Engineer: An arginine on one of the target's helices meets both chains of our antibody Fv, with acidic, basic and aromatic side chains gathered around it. The target is a Nif11 domain-containing protein from Synechococcus elongatus.

Target sequence: MSQEQECRFVERVLNARLRQVGQQISAAEVESLLALSEIQRLIQMGYQFCDRLQQFASSQQRPPLDCLGEVALSCGMPADLGIAAYETLTAPRPHSIP

Starting Fv: VH: QVQLVQSGAEVKKPGASVKVSCKGSGYTFTRSNMHWVRQAPGQRLEWIGEILPFRLITYYNQKFKGRVTLTVDISASTAYMELSSLRSEDTAVYYCARVELVFGGNYYLDVWGQGTLVTVSS VL: DVVMTQSPLSLPVTPGEPASISCRSSQSVVNLLGNDLLNWYLQKPGQSPQLLIYGASNRASGVPDRFSGSGSGTDFTLKISRVEAEDVGVYYCMQSRHDPRTFGQGTKVEIK

Folding the sequences together gives this model.
């Protein structure tokens, strides 16, 4: 489900920040926050990044993951957030694909 | 290259409704959010709301709750703002503006439409 | 609502001289990623607003380097190092962290 992938993205982004203060948030807690405009804008940022990454990688005939650091830098996106977006918002189900 | 072109000026009576259109070109319409902002004569800019076309999610300034409706026609790359129960205080220039999400979480209105004057008078 | 307060509201300037505009928010405008969601716009007479500065200090594409933004949290400043005739208009700060998004009152910059 795209909502499930969106929750995992948000969970990773928020936990990267919360770990710095010794806290964490679960996927169920993230689901309760999805109506918040800041959370929806974060998700939109993730999709915009993935679209640019796919476009750039296709133009270079390179795997998207190999282009990720370059695209993140050019967009001012922290690389760890770019990785989170790529792995959660574009990845197939986790049983088979990285 | 990115453009937002709005519908023309409107004159309305109190109690009527107005629907302003905003056609986007030169970008992927569904991946950028559309904001609506107004400016009454001699007044500051005032945010009306935002629509996220990808998910059809809307956020409204509570000042306008119940009177404003934001919609999109994705196939036409066009956003609409409808304001009902018009009052003389609603006389303003209404702008659409696209947000470009700068990757890093910045949110700014980088392209604005030309504005649509809505005049409410009896 | 987060109140954005600009100072001064009217700023007559002599061409070639510096100008400085203050913007203060009633709440922090820092987002989850540590960015200040504070933007500056210029509305020239008869025109739509145009973006000058985003994220407190980043110039938008095509904006001359005489414009600079600074500040964080709740206190922000826009500076024009040498005002030119084309810089006249109303300058607005805007916060995008909190709903509703809110603008300052505007600072009218004009040549004296």
């Amino acid at each position: 489900m795209s909502q499930e992938q969106e929750c995992r993205f948000v969970e990773r982004v928020l936990n990267a920040r919360l770990r710095q203060v010794g806290q964490q948030i679960s996927a169920a807690e993230v689901e309760s926050l999805l109506a918040l405009s800041e959370i929806q804008r974060l998700i939109q940022m993730g999709y915009q990044f993935c679209d640019r990454l796919q476009q750039f990688a296709s133009s270079q005939q390179r795997p998207p993951l190999d282009c990720l650091g370059e695209v993140a830098l050019s967009c001012g996106m922290p690389a760890d957030l770019g990785i989170a977006a790529y792995e959660t918002l574009t990845a197939p189900r986790p049983h088979s694909i990285p | 290259q990115v453009q937002l072109v709005q519908s023309g000026a409107e004159v309305k009576k109190p109690g009527a409704s107005v629907k302003v259109s905003c056609k986007g070109s030169g970008y992927t319409f569904t991946r950028s959010n559309m904001h609506w902002v107004r400016q009454a004569p001699g007044q500051r800019l005032e945010w009306i709301g935002e629509i996220l076309p990808f998910r059809l999610i809307t956020y409204y300034n509570q000042k306008f709750k119940g009177r404003v409706t934001l919609t999109v026609d994705i196939s036409a790359s066009t956003a609409y703002m409808e304001l009902s129960s018009l009052r003389s205080e609603d006389t303003a220039v209404y702008y659409c503006a696209r947000v470009e999400l700068v990757f890093g979480g910045n949110y700014y209105l980088d392209v604005w439409g030309q504005g649509t004057l809505v005049t409410v008078s009896s | 609502d987060v109140v954005m307060t600009q100072s001064p509201l009217s700023l007559p300037v002599t061409p070639g001289e510096p100008a400085s505009i203050s913007c203060r928010s009633s709440q922090s405008v820092v987002n989850l990623l540590g960015n200040d969601l504070l933007n500056w716009y210029l509305q020239k007479p008869g025109q739509s607003p145009q973006l000058l500065i985003y994220g407190a200090s980043n110039r938008a594409s095509g904006v001359p380097d005489r414009f600079s933004g600074s500040g964080s949290g709740t206190d922000f400043t826009l500076k024009i190092s040498r005002v030119e005739a084309e810089d006249v208009g109303v300058y607005y700060c805007m916060q995008s962290r909190h709903d509703p998004r809110t603008f300052g009152q505007g600072t009218k910059v004009e040549i004296k």

Analyst: That is target Arg41. Numbering runs sequentially along each chain, without an antibody scheme, and I call the binder's residues heavy or light. All structures and binding outcomes here are computational estimates, and none has been measured.

Engineer: Each mutant is compared with the parent, the best design so far. Briefly, what does light R97K do to binding?

Analyst: It has essentially no predicted effect. Light Arg97, in CDR-L3, forms a salt bridge with target Glu38. Lysine keeps the bridge and lies against that glutamate, so either positive side chain seems to serve. The parent stays.

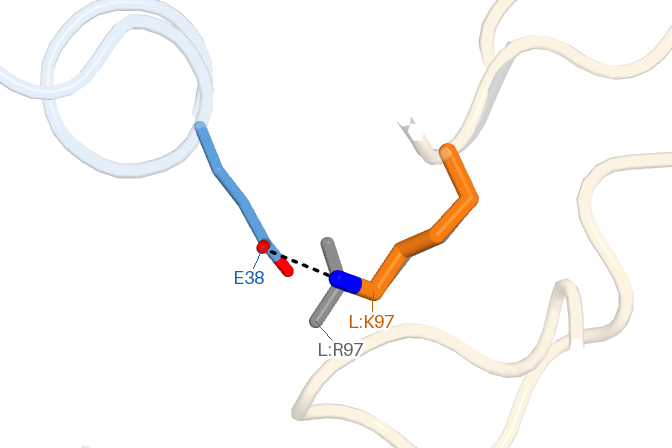
Light R97K beside target Glu38, with the old side chain gray, the new one orange and the target's residues blue. Only one of the repeated predictions is pictured each time, with dashes for its possible hydrogen bonds; the text follows the consensus of the predictions, so the two can differ.

Engineer: True or false: the heavy L52N mutant binds less tightly than the parent.

Analyst: False; predicted binding is roughly equal. In CDR-H2, leucine only grazes target Gln40, and asparagine only grazes target Gln44, so neither seems to contribute much. Leucine stays.

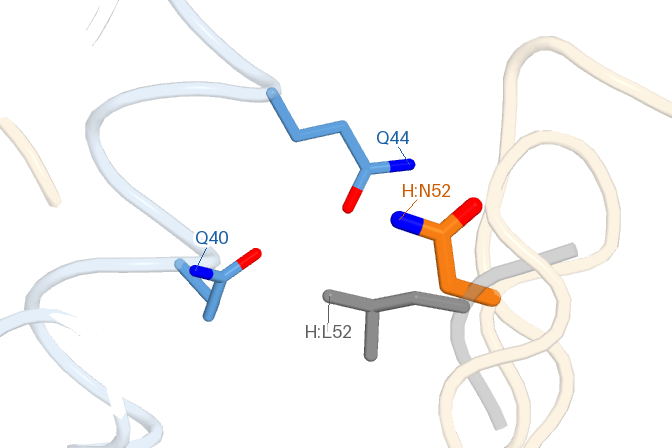
Heavy L52N with target Gln40 and Gln44.

Engineer: Does heavy Y107W retain less affinity than the parent?

Analyst: No, it is predicted to retain about the same. Heavy Tyr107, in CDR-H3, rests against target Arg41 and hydrogen-bonds to its backbone. Tryptophan keeps only the packing, which suggests that an aromatic face matters more here than the bond. The mutation is not kept.

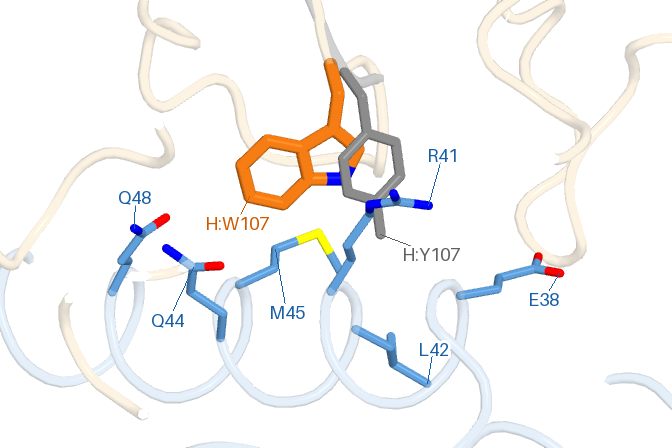
Heavy Y107W among target Glu38, Arg41, Leu42 and Met45.

Engineer: Is it correct to say that heavy R55K outperforms the parent?

Analyst: Yes, its predicted binding is far better. Heavy Arg55, in CDR-H2, forms a salt bridge with target Glu6. Lysine preserves it and adds a hydrogen bond to target Gln40. Nearby, heavy Phe54 gains packing against target Gln44, while heavy Tyr59 leaves target Gln40. The shorter side chain probably places its charge where it can serve both partners. This mutant becomes the parent.

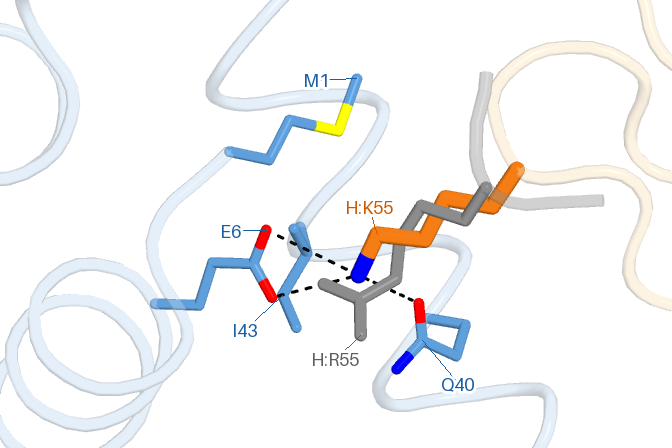
Heavy R55K with target Met1, Glu6, Gln40 and Ile43.

Engineer: Is complex formation favored or disfavored by heavy Y59F?

Analyst: Disfavored, in the prediction. Heavy Tyr59, in CDR-H2, lies along target Ala35, Leu36 and Ser37, where a loop enters a helix, and hydrogen-bonds to the Ala35 backbone. Phenylalanine still finds packing, against target Leu36, Ser37 and Gln40, but lacks the hydroxyl that likely anchors the ring to the loop. Tyrosine stays.

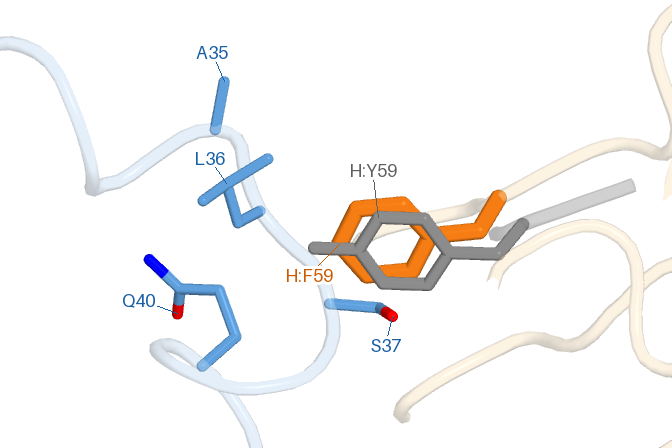
Heavy Y59F with target Ala35, Leu36, Ser37 and Gln40.

Engineer: Does light L33Q leave binding intact?

Analyst: No, it is predicted to impair binding severely. Light Leu33, in CDR-L1, sits against target Leu81. Glutamine gives that up and merely brushes target Val13, Arg17 and Leu42, while heavy Tyr59, Leu101 and Phe103 each lose some packing. A polar amide appears ill suited to this largely hydrophobic patch, and leucine stays.

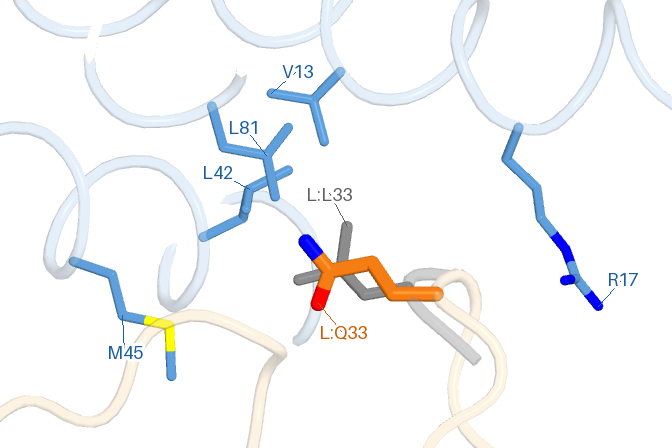
Light L33Q with target Val13, Arg17, Leu42, Met45 and Leu81.

Engineer: In brief, how does heavy K55H+F103V affect binding?

Analyst: It greatly impairs predicted binding. In the parent, heavy Lys55 holds target Glu6 and Gln40, and heavy Phe103, in CDR-H3, nestles among target Gln48, Phe49, Arg52, Cys75 and Met77. The mutant cannot be placed reliably on the target, so its contacts are unknown. Losing either the charge or the large ring could hurt, and the two cannot be separated here. Both mutations are dropped.

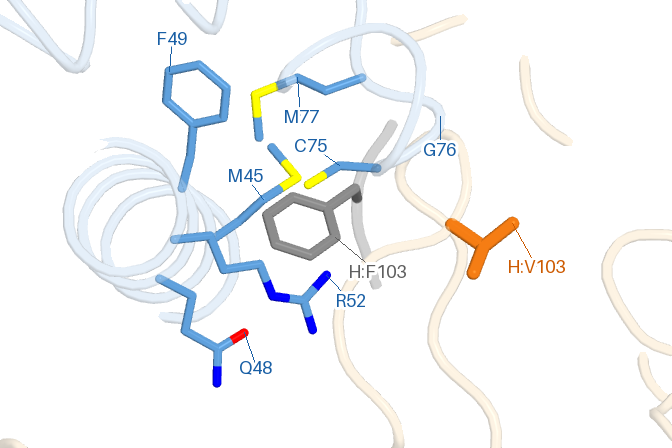
Heavy F103V with target Gln48, Phe49, Arg52, Cys75 and Met77.

Engineer: True or false: heavy F103S + light L32R binds less tightly than the parent.

Analyst: True, it is predicted to bind far less tightly, and its position on the target is also uncertain. Serine removes the ring of heavy Phe103. Arginine replaces light Leu32 of CDR-L1, which leans on target Glu38 and hydrogen-bonds to it through its own backbone. Lost packing is a plausible cause, but neither mutation can be blamed alone, and neither is kept.

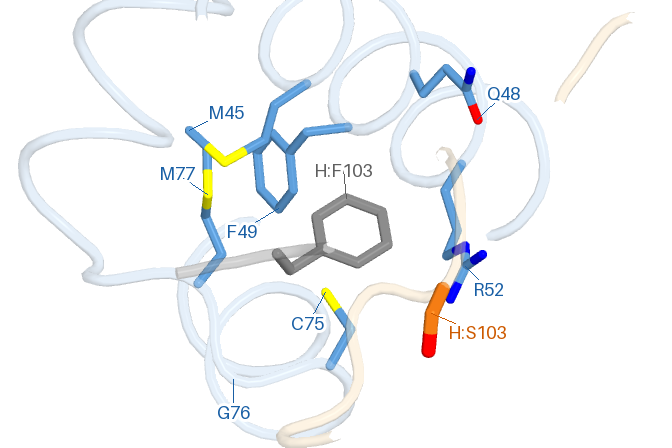
Heavy F103S, laid onto the parent's pose, with target Gln48, Phe49, Arg52, Cys75 and Met77.

Engineer: Does heavy R31S + light R97K retain less affinity than the parent?

Analyst: No, it is predicted to hold more. Heavy position 31, in CDR-H1, hydrogen-bonds through its backbone to target Gln48 with either side chain, and light Lys97 preserves the packing and salt bridge with target Glu38. Heavy Phe103 gains contact with target Met45. Light R97K alone is neutral in the starting design, which hints that heavy R31S helps, perhaps by removing a positive charge near target Arg52, but no mutant isolates it. Both mutations enter the new parent.

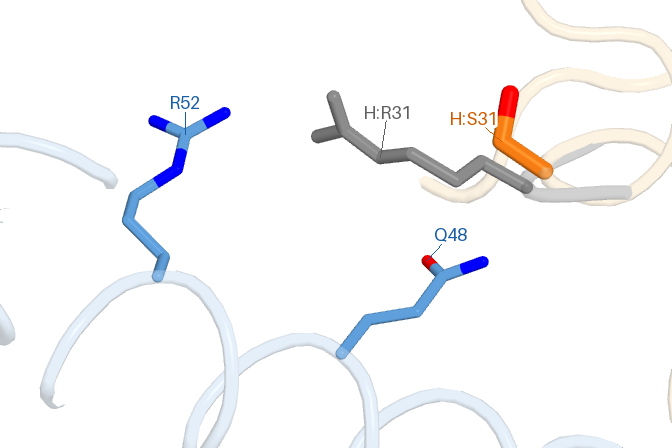
Heavy R31S with target Gln48 and Arg52.

Engineer: Would it be correct to say that heavy Y59V+F103I outperforms the parent?

Analyst: No, its computed binding falls far short. Heavy Val59 loses tyrosine's hydrogen bonds to the backbone of target Ala35 and Leu36, and scarcely reaches target Ser37 and Arg41. Heavy Ile103 keeps part of the ring's packing but loses target Met45 and Phe49. These smaller, branched side chains probably lack the reach of the aromatics, though their shares of the loss are unknown. The parent stays.

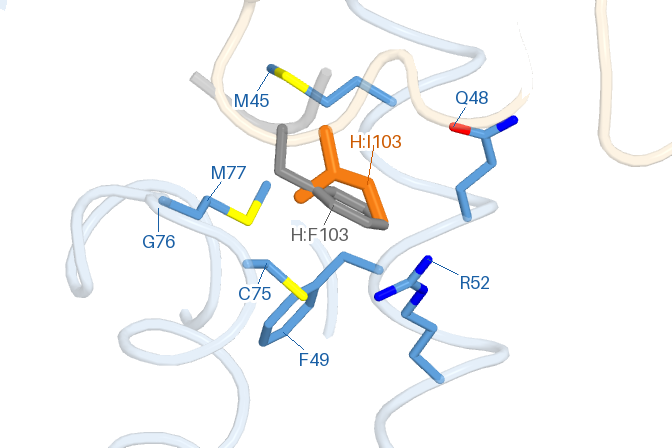
Heavy F103I with target Met45, Gln48, Phe49, Arg52, Cys75 and Met77.

Engineer: Does heavy L52F favor or disfavor complex formation?

Analyst: It is predicted to disfavor it. Leucine only skims target Gln40 and Gln44, whereas phenylalanine presses against both and against target Arg41. Elsewhere, salt bridges to target Arg41 and Arg52 appear, but heavy Tyr59 loses its bond to target Leu36, heavy Leu101 leaves target Met45, and heavy Phe103 trades target Gln48 for Leu81. The bulkier ring may shift the interface, so added contacts need not mean a better fit. Leucine stays.

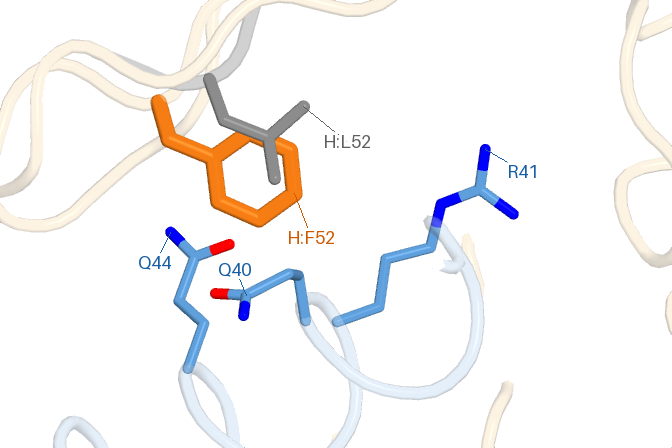
Heavy L52F with target Gln40, Arg41 and Gln44.

Engineer: Is binding left intact by heavy V102D?

Analyst: Yes, and it is predicted to improve. Both valine and aspartate at this CDR-H3 position make only glancing contact with target Met45, so direct contacts do not explain the gain. The loop may settle differently: heavy Leu101 gains target Arg41 and light Leu33 gains target Met45, although heavy Phe103 loses target Arg52 and heavy Tyr59 its bond to target Leu36. This mutant becomes the parent.

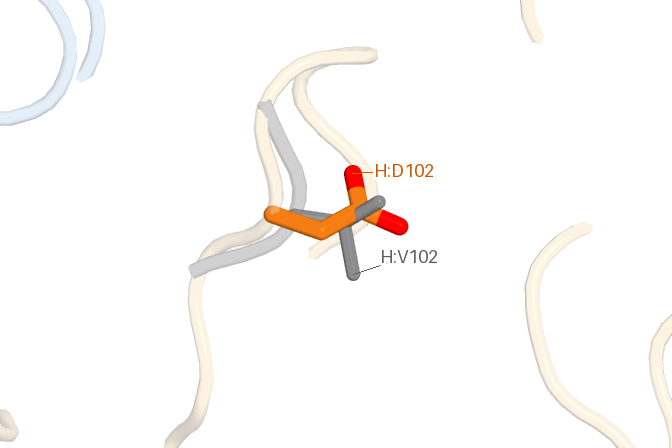
Heavy V102D, with no target residue close enough to be drawn.

Engineer: Briefly, what does heavy L101F do to binding?

Analyst: Nothing appreciable, by prediction. This CDR-H3 leucine lies along a target helix, on Arg41, Gln44 and Met45. Phenylalanine covers target Gln44, Met45 and Gln48 instead, which looks like an even exchange. The parent stays.

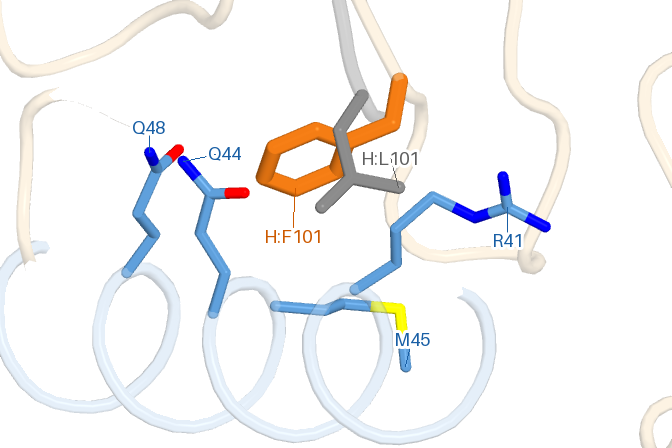
Heavy L101F with target Arg41, Gln44, Met45 and Gln48.

Engineer: True or false: heavy F54H + light R101E binds less tightly than the parent.

Analyst: False; modelled binding is about equal. In CDR-H2, histidine keeps phenylalanine's contact with target Gln44 but loses target Tyr47. In CDR-L3, glutamate gives up arginine's hydrogen bond to target Ser37, but replaces a like charge beside target Arg41 with a salt bridge. Some contacts elsewhere also go. Gains and losses may cancel, or both mutations may matter little. Neither is kept.

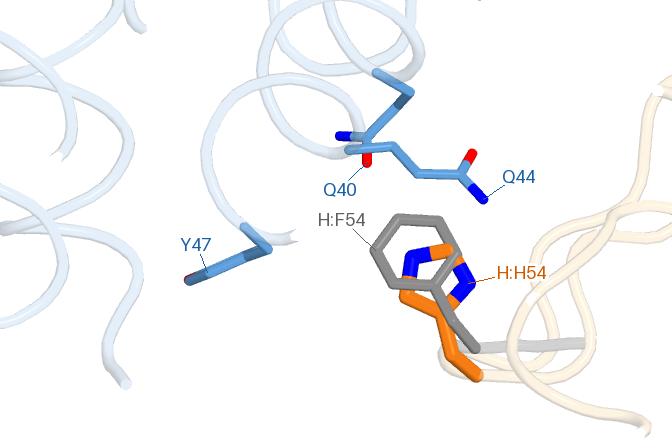
Heavy F54H with target Gln40, Gln44 and Tyr47.

Engineer: Does the heavy G104Y mutant retain less affinity than the parent?

Analyst: No, its expected affinity is much the same. The CDR-H3 glycine hardly meets target Met45 and Gly76. Tyrosine settles against that Gly76, in a loop, and heavy Phe103 regains target Arg52. There seems to be room for a ring but little reward. Glycine stays.

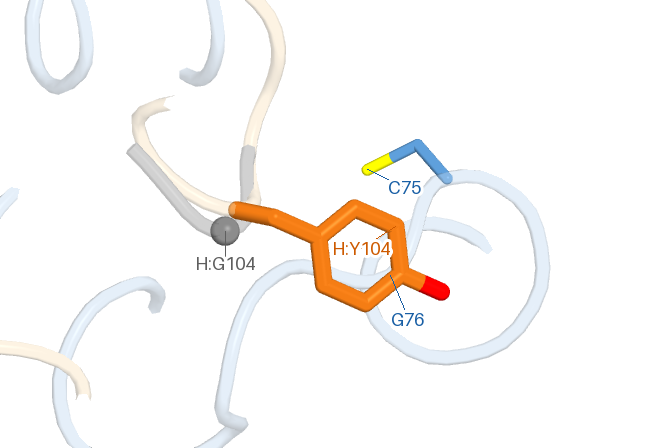
Heavy G104Y with target Cys75 and Gly76.

Engineer: Is it correct that heavy K55V outperforms the parent?

Analyst: No, it is predicted to bind far worse. Valine touches target Met1 but can form neither lysine's salt bridge with target Glu6 nor its hydrogen bond to target Gln40. Heavy Phe54 also loses target Tyr47, and the packing of heavy Leu101 shifts. Together with the arginine result, this suggests the position needs a positive charge that reaches both partners. Lysine stays.

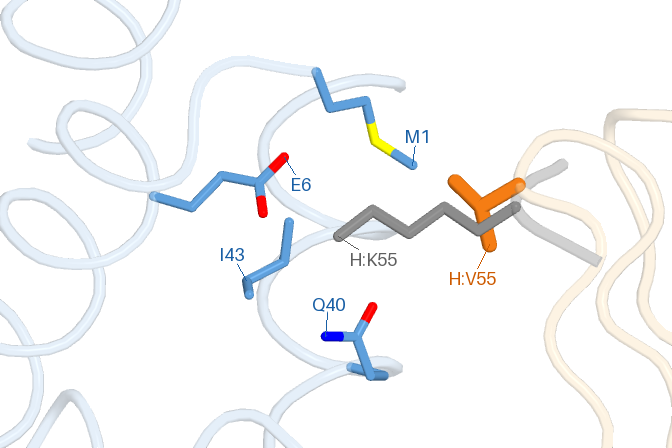
Heavy K55V with target Met1, Glu6, Gln40 and Ile43.

Engineer: Which design ranks best overall?

Analyst: The one carrying heavy R31S+R55K+V102D and light R97K. It is predicted to bind far better than the start, and its interface is modelled with confidence.

Its sequence: VH: QVQLVQSGAEVKKPGASVKVSCKGSGYTFTSSNMHWVRQAPGQRLEWIGEILPFKLITYYNQKFKGRVTLTVDISASTAYMELSSLRSEDTAVYYCARVELDFGGNYYLDVWGQGTLVTVSS VL: DVVMTQSPLSLPVTPGEPASISCRSSQSVVNLLGNDLLNWYLQKPGQSPQLLIYGASNRASGVPDRFSGSGSGTDFTLKISRVEAEDVGVYYCMQSKHDPRTFGQGTKVEIK

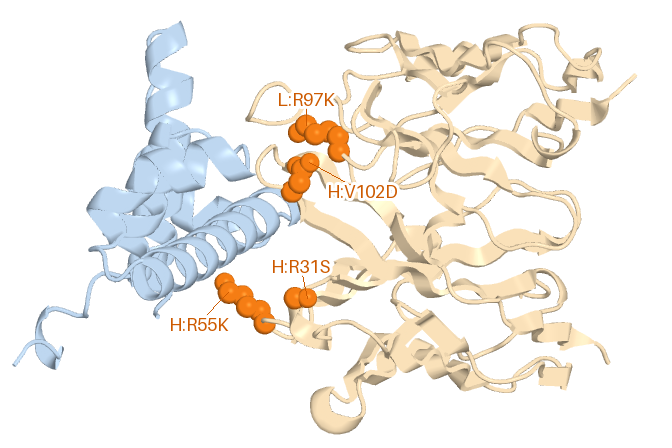
The whole final complex, with the target pale blue, the binder pale orange and the side chains that differ from the start as orange spheres.

Engineer: What does this target want from a binder?

Analyst: The predictions most clearly favor lysine at heavy 55 for target Glu6 and Gln40, tyrosine at heavy 59 for the target Ala35 backbone, and hydrophobic leucine at light 33 for target Leu81. They also favor phenylalanine at heavy 103 among target Met45, Phe49 and Met77, although every replacement there comes with a second mutation. Aspartate at heavy 102 helps, as does serine at heavy 31 paired with lysine at light 97.

There is latitude for either lysine or arginine at light 97 opposite target Glu38, tyrosine or tryptophan at heavy 107 over target Arg41, and leucine or phenylalanine at heavy 101. The predictions argue against arginine or valine at heavy 55, losing the hydroxyl at heavy 59, a polar amide at light 33, a bulky ring at heavy 52 and, probably, a smaller side chain at heavy 103.